The target was the bacterial medium/long-chain acyl-CoA thioesterase YigI.

Target sequence: MQTENPDFRRKVQEIFDRAAFIEDVGISVSGIGVGWCETTLAVMPKHLQQNDYVHAGVLATMADHTAGGAAASVVKEDQVVLSVEFKINLLRPAIGELLRCKANLLKAGRTLIVAESEVFARAGAQEKLVAKATVTLAVVNR

Starting minibinder sequence: GRLVAVPLIVPAGTSKEDAMRLAENVARQLREHGAEEVKIIIVPMKYENEEGEPKEPTEEEQKELFERERKKLERIARRLEEARR

In silico complex, binder last:
Amino acid sequence: MQTENPDFRRKVQEIFDRAAFIEDVGISVSGIGVGWCETTLAVMPKHLQQNDYVHAGVLATMADHTAGGAAASVVKEDQVVLSVEFKINLLRPAIGELLRCKANLLKAGRTLIVAESEVFARAGAQEKLVAKATVTLAVVNR
Amino acid sequence: GRLVAVPLIVPAGTSKEDAMRLAENVARQLREHGAEEVKIIIVPMKYENEEGEPKEPTEEEQKELFERERKKLERIARRLEEARR
Repeated sequence: MQTENPDFRRKVQEIFDRAAFIEDVGISVSGIGVGWCETTLAVMPKHLQQNDYVHAGVLATMADHTAGGAAASVVKEDQVVLSVEFKINLLRPAIGELLRCKANLLKAGRTLIVAESEVFARAGAQEKLVAKATVTLAVVNR
Repeated sequence: GRLVAVPLIVPAGTSKEDAMRLAENVARQLREHGAEEVKIIIVPMKYENEEGEPKEPTEEEQKELFERERKKLERIARRLEEARR
């Protein structure tokens, strides 16, 4: 996997820093590479659904935006990436105090990028895969 | 409200001693703003260069990382103060 932007680490970080919704949810970048991105989230009461599991919307938001980070790592400085479609499978009840998401690119085309995001929930010393998404993103010139 | 855990992102080269000192300072600050139980989880920031090799953050990247973490802490503290009302 190659990048078209030597300044890709700054570009990836920027899509998190400029996203007020992502900051409000509390998602932070914990890793950046060419074709991948990793994020974390401290689980707070506001993230819980009515049965005290992490809300599927939180998992989806995290999976989608982290995939955007991975995609941003390979596009040109003057390009942006926009989610076109994603499907998420909720594999386990999300229980724990910390979420971690890792996104990797499966295909980096000139106009379309396909990424896969995996979301893990950590409870104490144990970490379990709780969600997996496939995200299609469009590369758009700014 | 009760805080369960807060990830604190640090430069990958941060010593265990320095990381623990930062965690204690953050936890103390959150308690001063009304947190009753605080756990700080140290998360080393992972960077790679264009070749896919691990890379230490530059001085500028470190400064930006600490600034982002400071702003995150301030947002958490503000929400704790609002909840104490």

All structures and binding effects described here were computed, and none was measured.

Given A5V, the model expected essentially unaltered binding. Ala5, in the binder's first strand, rested against target Glu97, and the larger valine did the same. Binder Glu50 gained a contact with target Thr3, but the extra methyl groups at position 5 found no new partner. The parent sequence was kept.

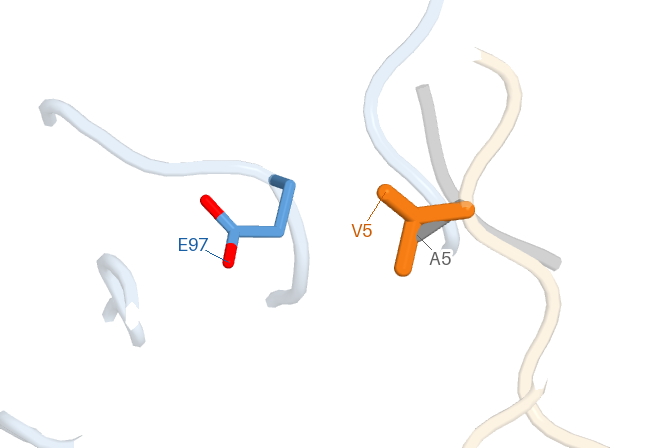
The A5V change beside target Glu97, with the old side chain in gray, the new one in orange and target residues in blue. Each close-up shows one of several predicted models, with close polar atoms joined by dashes; only those that persist from model to model count as bonds in the text.

The predicted effect of K46P/R68Y was strongly detrimental, and the variant could not be placed on the target with confidence. In the parent, Lys46 in the third strand made backbone hydrogen bonds with target Ser30 and Ile32, lay against Trp36 and formed a salt bridge with Glu38. Arg68, in the second helix, hydrogen-bonded to target Gln13. Proline lacks an amide hydrogen and may have disrupted the strand pairing, although the tyrosine could also have contributed. Both changes were dropped.

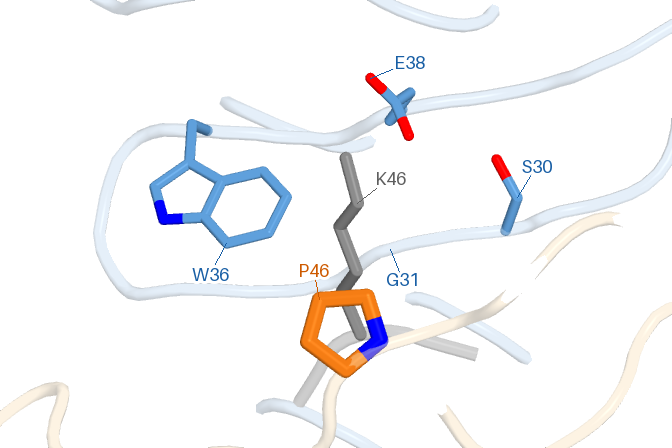
The K46P change laid onto the parent's pose, with target Ser30, Gly31, Trp36 and Glu38.

E61R made predicted binding weaker. Glu61, in the binder's second helix, had formed a salt bridge with target Arg9, whereas the arginine only grazed target Arg10. Reversing the charge removed an attraction and put a cation near a basic patch, which probably explains the decline. Glu61 was retained.

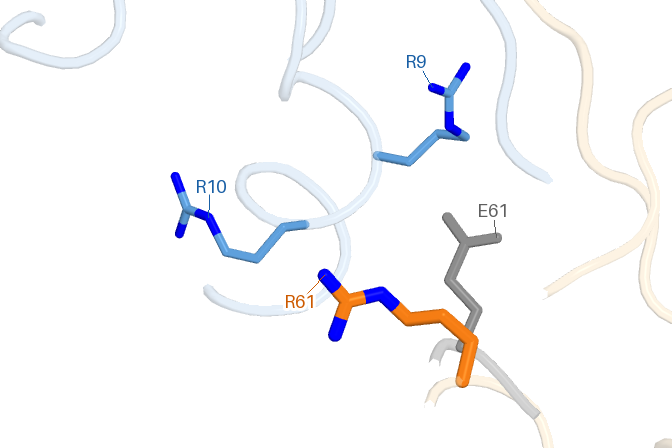
The E61R change with target Arg9 and Arg10.

Given Y47F/E61R, the model expected greatly diminished binding. Phe47, in the third strand, packed against target Arg9 and Ile32 as the tyrosine had, but Arg61 now sat close to the like charge of Arg9. Binder Lys55 lost its packing on Arg9 and Arg68 its hydrogen bond to target Gln13, while Arg75 gained a salt bridge with target Glu23. The drop exceeded that of E61R alone, suggesting that removing the tyrosine hydroxyl added a cost in this background. The variant was discarded.

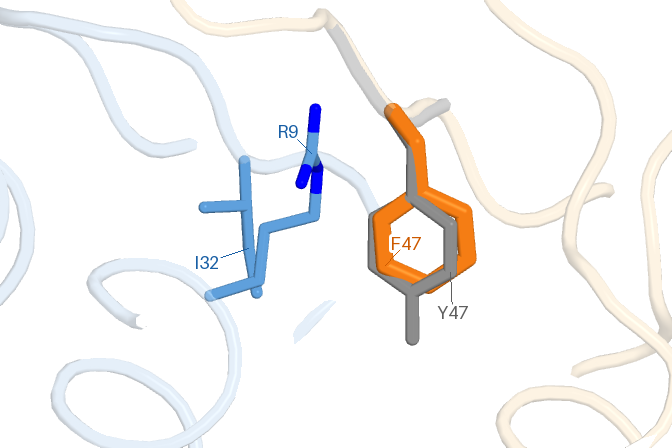
The Y47F change with target Arg9 and Ile32.

The computed effect of K72P was severely detrimental. Lysine and proline at this position in the second helix each made only glancing contact with target Ser28. A proline within a helix interrupts its hydrogen bonding, so the damage was probably structural. Consistent with a shifted helix, binder Arg68 lost its hydrogen bond to target Gln13 and Arg75 formed a salt bridge with target Glu23. The parent was unchanged.

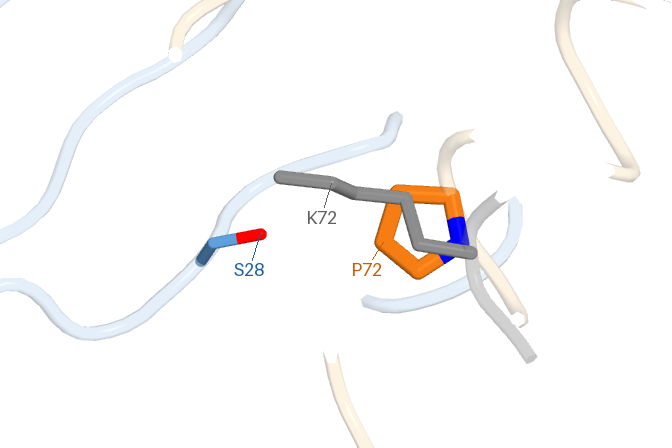
The K72P change beside target Ser28.

V4I/K46L made modelled binding stronger. Val4, in the first strand, had no consistent partner, and isoleucine just reached target Met44. Leu46 preserved the backbone bonds to target Ser30 and Ile32 but gave up the lysine's contacts with Trp36 and Glu38. The first strand also resettled: binder Leu3, Ala5 and Ile9 gained target Pro45, Ala42 and Ser28, respectively, while Ala5 left Glu97 and Pro7 left Leu98. Binder Tyr47 lost its packing on target Arg9. The gain could not be assigned to either change alone, and this variant became the parent sequence.

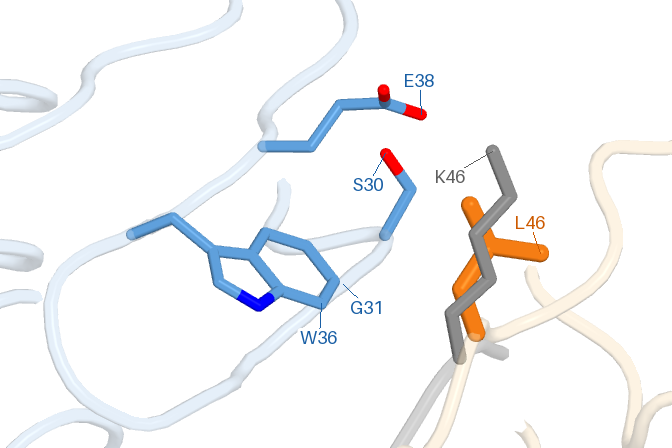
The K46L change with target Ser30, Gly31, Trp36 and Glu38.

Given P7T, the model expected improved binding. Both residues packed against target Ala42, but threonine restores an amide hydrogen and suits a β-strand better than proline, which may have helped the binder seat itself. Binder Tyr47 regained target Arg9, Glu48 recovered its backbone pairing with Ile32, and Glu50 reached Thr3. Binder Ala5, Val43 and Met45 lost contact with target Ala42, Leu98 and Gly31, respectively. P7T was carried into the parent sequence.

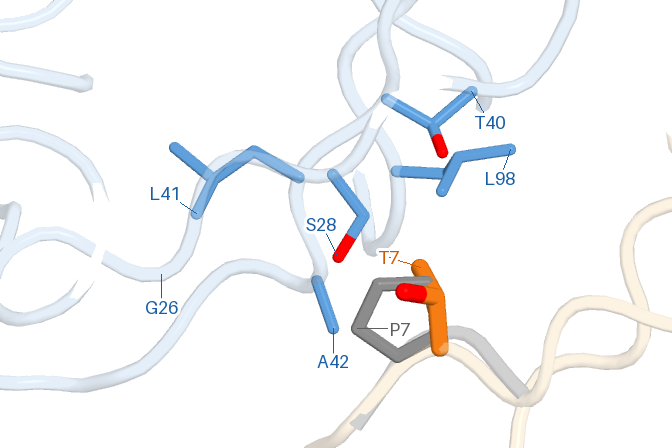
The P7T change with target residues including Thr40, Ala42 and Leu98.

The effect of R85Q on predicted binding was neutral. Neither residue at the binder's C-terminus had lasting contact with the target, so the charge there appeared to matter little. Binder Arg68 no longer packed against target Asp17, without evident cost. The change was not adopted.

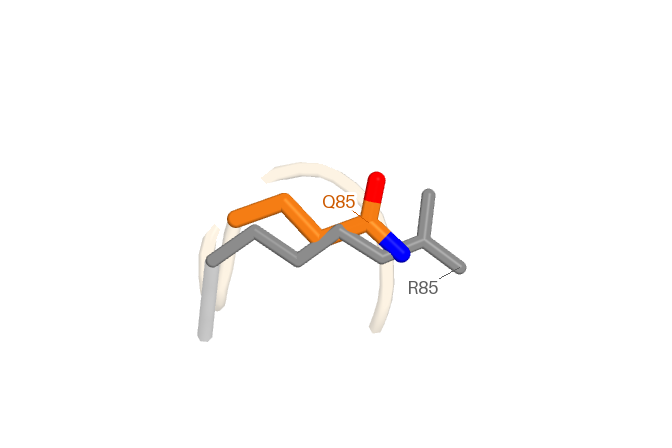
The R85Q change, with no target residue near enough to be drawn.

V43I made no appreciable difference to computed binding. Val43, in the second strand, lay against target Thr40, and the longer isoleucine reached Leu98 as well. The site accommodated either β-branched residue, but the added hydrophobic contact brought no clear benefit, and the parent kept its valine.

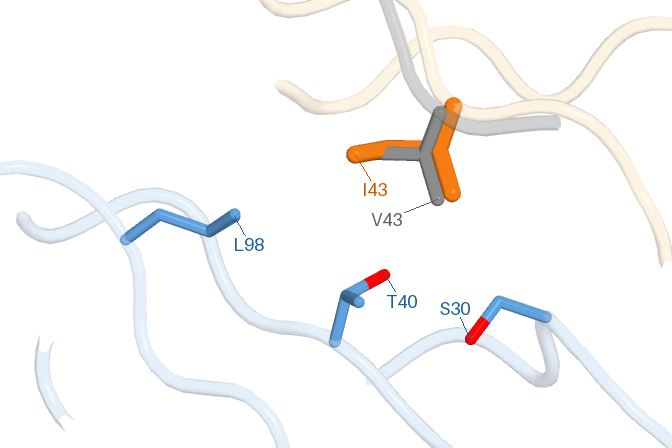
The V43I change with target Ser30, Thr40 and Leu98.

Given I9M/L46F, the model expected sharply diminished binding. Met9, in the first strand, kept the isoleucine's contact with target Ser28 and added Ser30. Phe46, however, lost the backbone bonds to target Ser30 and Ile32 and merely brushed that strand. Binder Glu48 also lost its pairing with Ile32, and Glu50 and Lys55 came away from target Thr3 and Arg9. The loss of strand pairing was the likely cause, though either the bulky ring or the methionine could have triggered it. Neither change was kept.

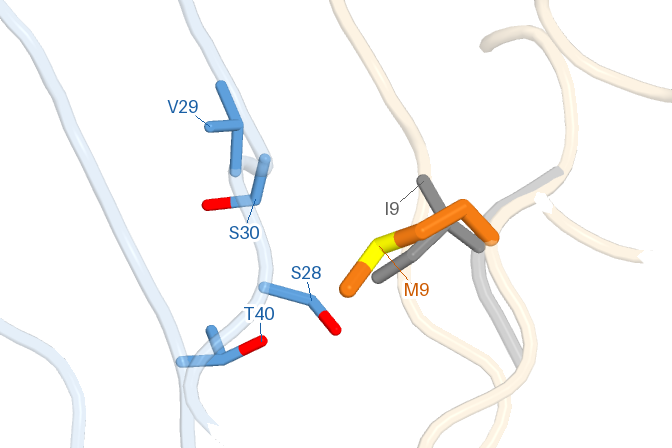
The I9M change with target Ser28, Val29, Ser30 and Thr40.

The modelled effect of E50A was neutral. Glu50, in the loop after the third strand, packed against target Thr3 and Phe8, whereas alanine only skimmed Phe8 and Val34. These peripheral contacts seemed to contribute little, since shortening the side chain carried no clear penalty. The parent sequence remained as it was.

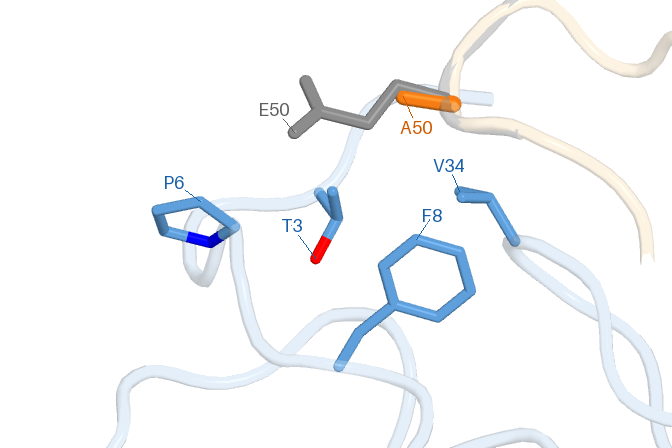
The E50A change with target Thr3, Pro6, Phe8 and Val34.

L46E/E50L left predicted binding much the same. Glu46 maintained the backbone bonds to target Ser30 and Ile32, and Leu50 packed against target Pro6 and Phe8 instead of Thr3 and Phe8. Binder Met45 and Glu48 gained contact with target Gly31 and Gly33, respectively. Unless the changes offset each other, position 46 tolerated an acidic side chain while its main chain stayed paired. The variant was not carried forward.

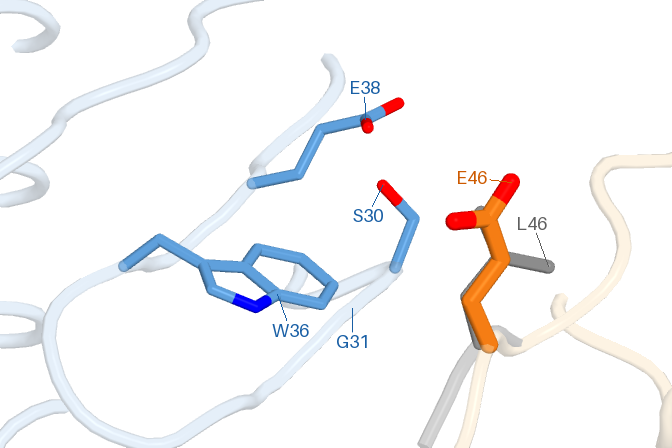
The L46E change with target Ser30, Gly31, Trp36 and Glu38.

Given L46R, the model expected about the same binding. Arginine kept the leucine's backbone bonds and restored the packing on target Trp36 and the salt bridge with Glu38 that lysine had made. It also approached target Lys102, whose like charge may have offset these gains, and binder Arg68 lost contact with target Asp17. The main chain again seemed to matter more than the side chain at position 46, and leucine was retained.

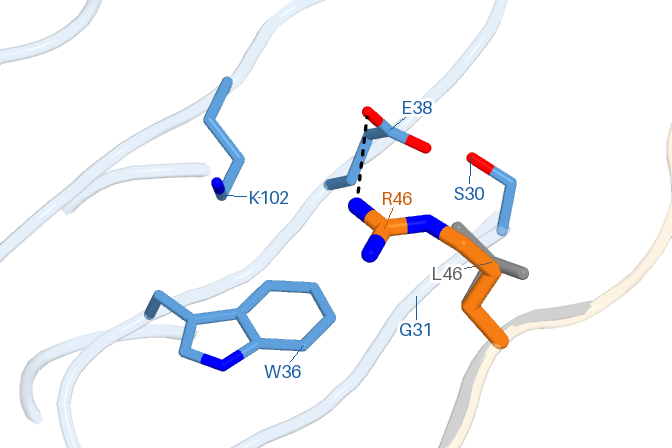
The L46R change with target Ser30, Gly31, Trp36, Glu38 and Lys102.

The predicted effect of E48W was detrimental. Glu48, in the third strand, made backbone hydrogen bonds to target Arg9 and Ile32, and both packed against and hydrogen-bonded to Trp36. Tryptophan kept the Arg9 bond and the packing but lost the bonds to Ile32 and Trp36. Binder Tyr47 and Glu61 also disengaged from Arg9, and Glu50 from target Thr3, although Ala5 regained target Ala42. The indole was probably too large to let this end of the strand lie close, and the change was dropped.

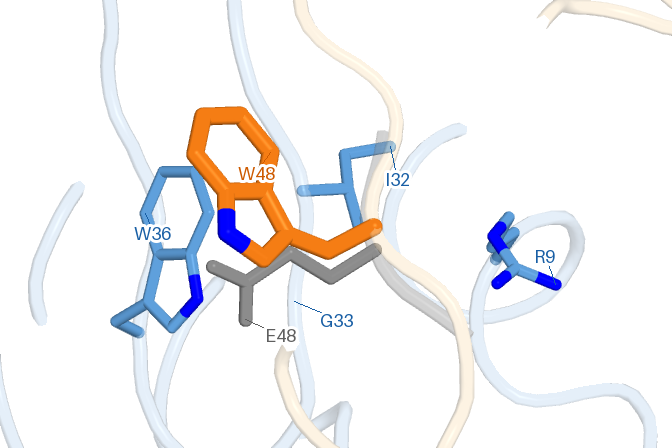
The E48W change with target Arg9, Ile32, Gly33 and Trp36.

K55V made computed binding stronger. Lys55, in the loop leading to the second helix, had pressed against target Arg9, bringing like charges together. The short, neutral valine hardly contacted Arg9. Relief of this repulsion probably accounted for the gain, which came even though binder Met45 lost its packing on target Ile32. The variant became the new parent sequence.

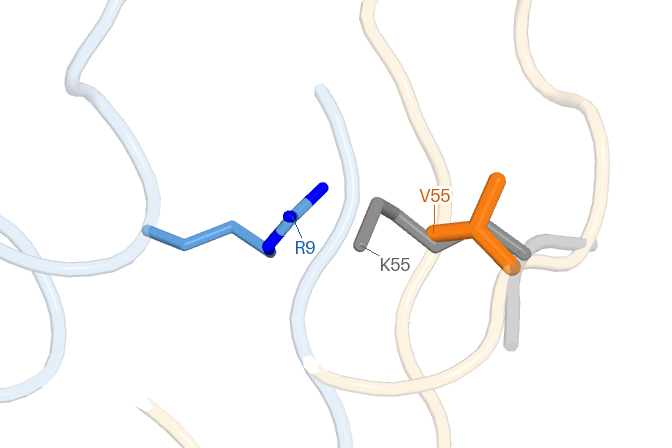
The K55V change beside target Arg9.

Given E48S, the model expected binding that was largely unaltered. Serine gave up the glutamate's packing on target Trp36 but preserved the hydrogen bonds to Arg9, Ile32 and Trp36, while binder Arg79 gained a salt bridge with target Glu23. Taken with E48W, this suggested that position 48 depended on its hydrogen bonds more than on bulk or negative charge. The parent kept Glu48.

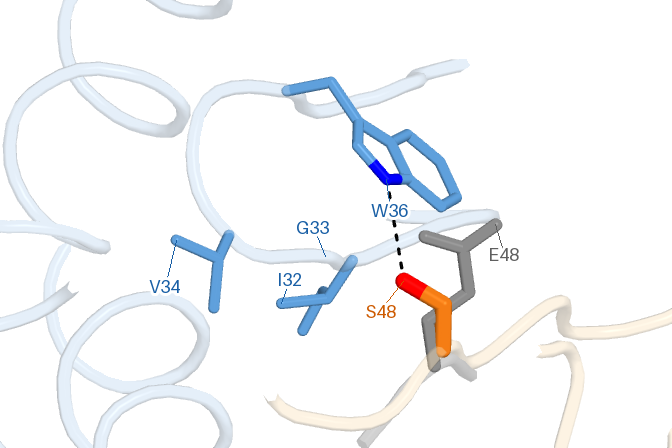
The E48S change with target Ile32, Gly33, Val34 and Trp36.

The effect of V6A on modelled binding was neutral. Valine and alanine at this first-strand position each made only marginal contact with target Ala42, so trimming the side chain removed little from the interface. The change was not adopted.

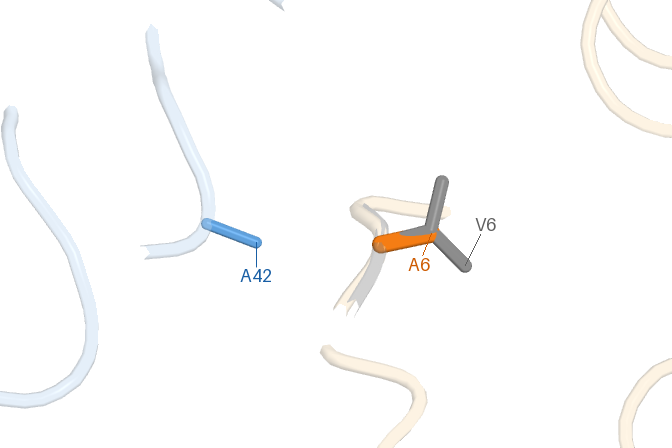
The V6A change beside target Ala42.

The best design overall carried V4I/P7T/K46L/K55V. It had a confidently modelled interface and was predicted to bind far better than the starting design.

Final sequence: GRLIAVTLIVPAGTSKEDAMRLAENVARQLREHGAEEVKIIIVPMLYENEEGEPVEPTEEEQKELFERERKKLERIARRLEEARR

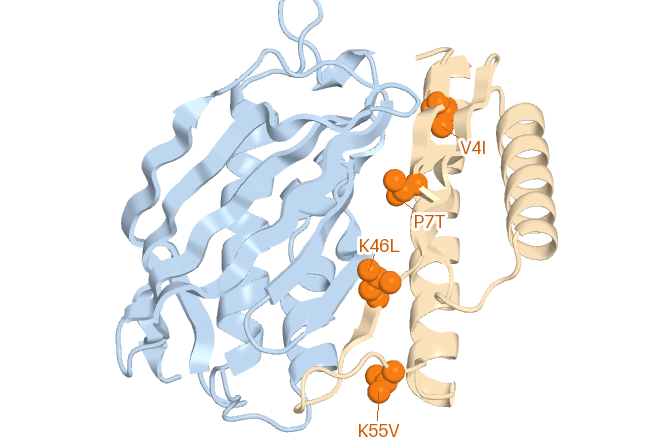
The final complex, with the target in pale blue, the binder in pale orange and side chains that differ from the start as orange spheres.

Overall, the predictions favored a binder whose third strand paired with target Ser30 and Ile32 through the backbone at positions 46 and 48. Leucine, arginine and, in a double change, glutamate served similarly at 46. Position 48 accepted glutamate or serine, both of which hydrogen-bonded to target Trp36. Around target Arg9, the preferred binder residues were an acid at 61, a short uncharged residue in place of lysine at 55, and Tyr47, which packed against both Arg9 and Ile32.

On the binder's first two strands, threonine was favored over proline at 7, beside target Ala42. Aliphatic residues at 3, 9, 41 and 43 covered target Pro45, Ser28, Leu98 and Thr40, respectively, and Met45 lay against target Val29 and Ser30. The second helix supplied basic side chains: Arg68 to target Gln13, Lys72 to Ser28, Arg75 to Glu23 and Arg79 to Asp24, although most of these were not varied individually. The changes tried alone at binder positions 5, 6, 43, 50 and 85 mattered little.

The predictions disfavored positive charge near target Arg9, proline within the binder's second helix and tryptophan at 48. Proline or phenylalanine at 46 and phenylalanine at 47 also warranted caution, though each was tested only alongside another change.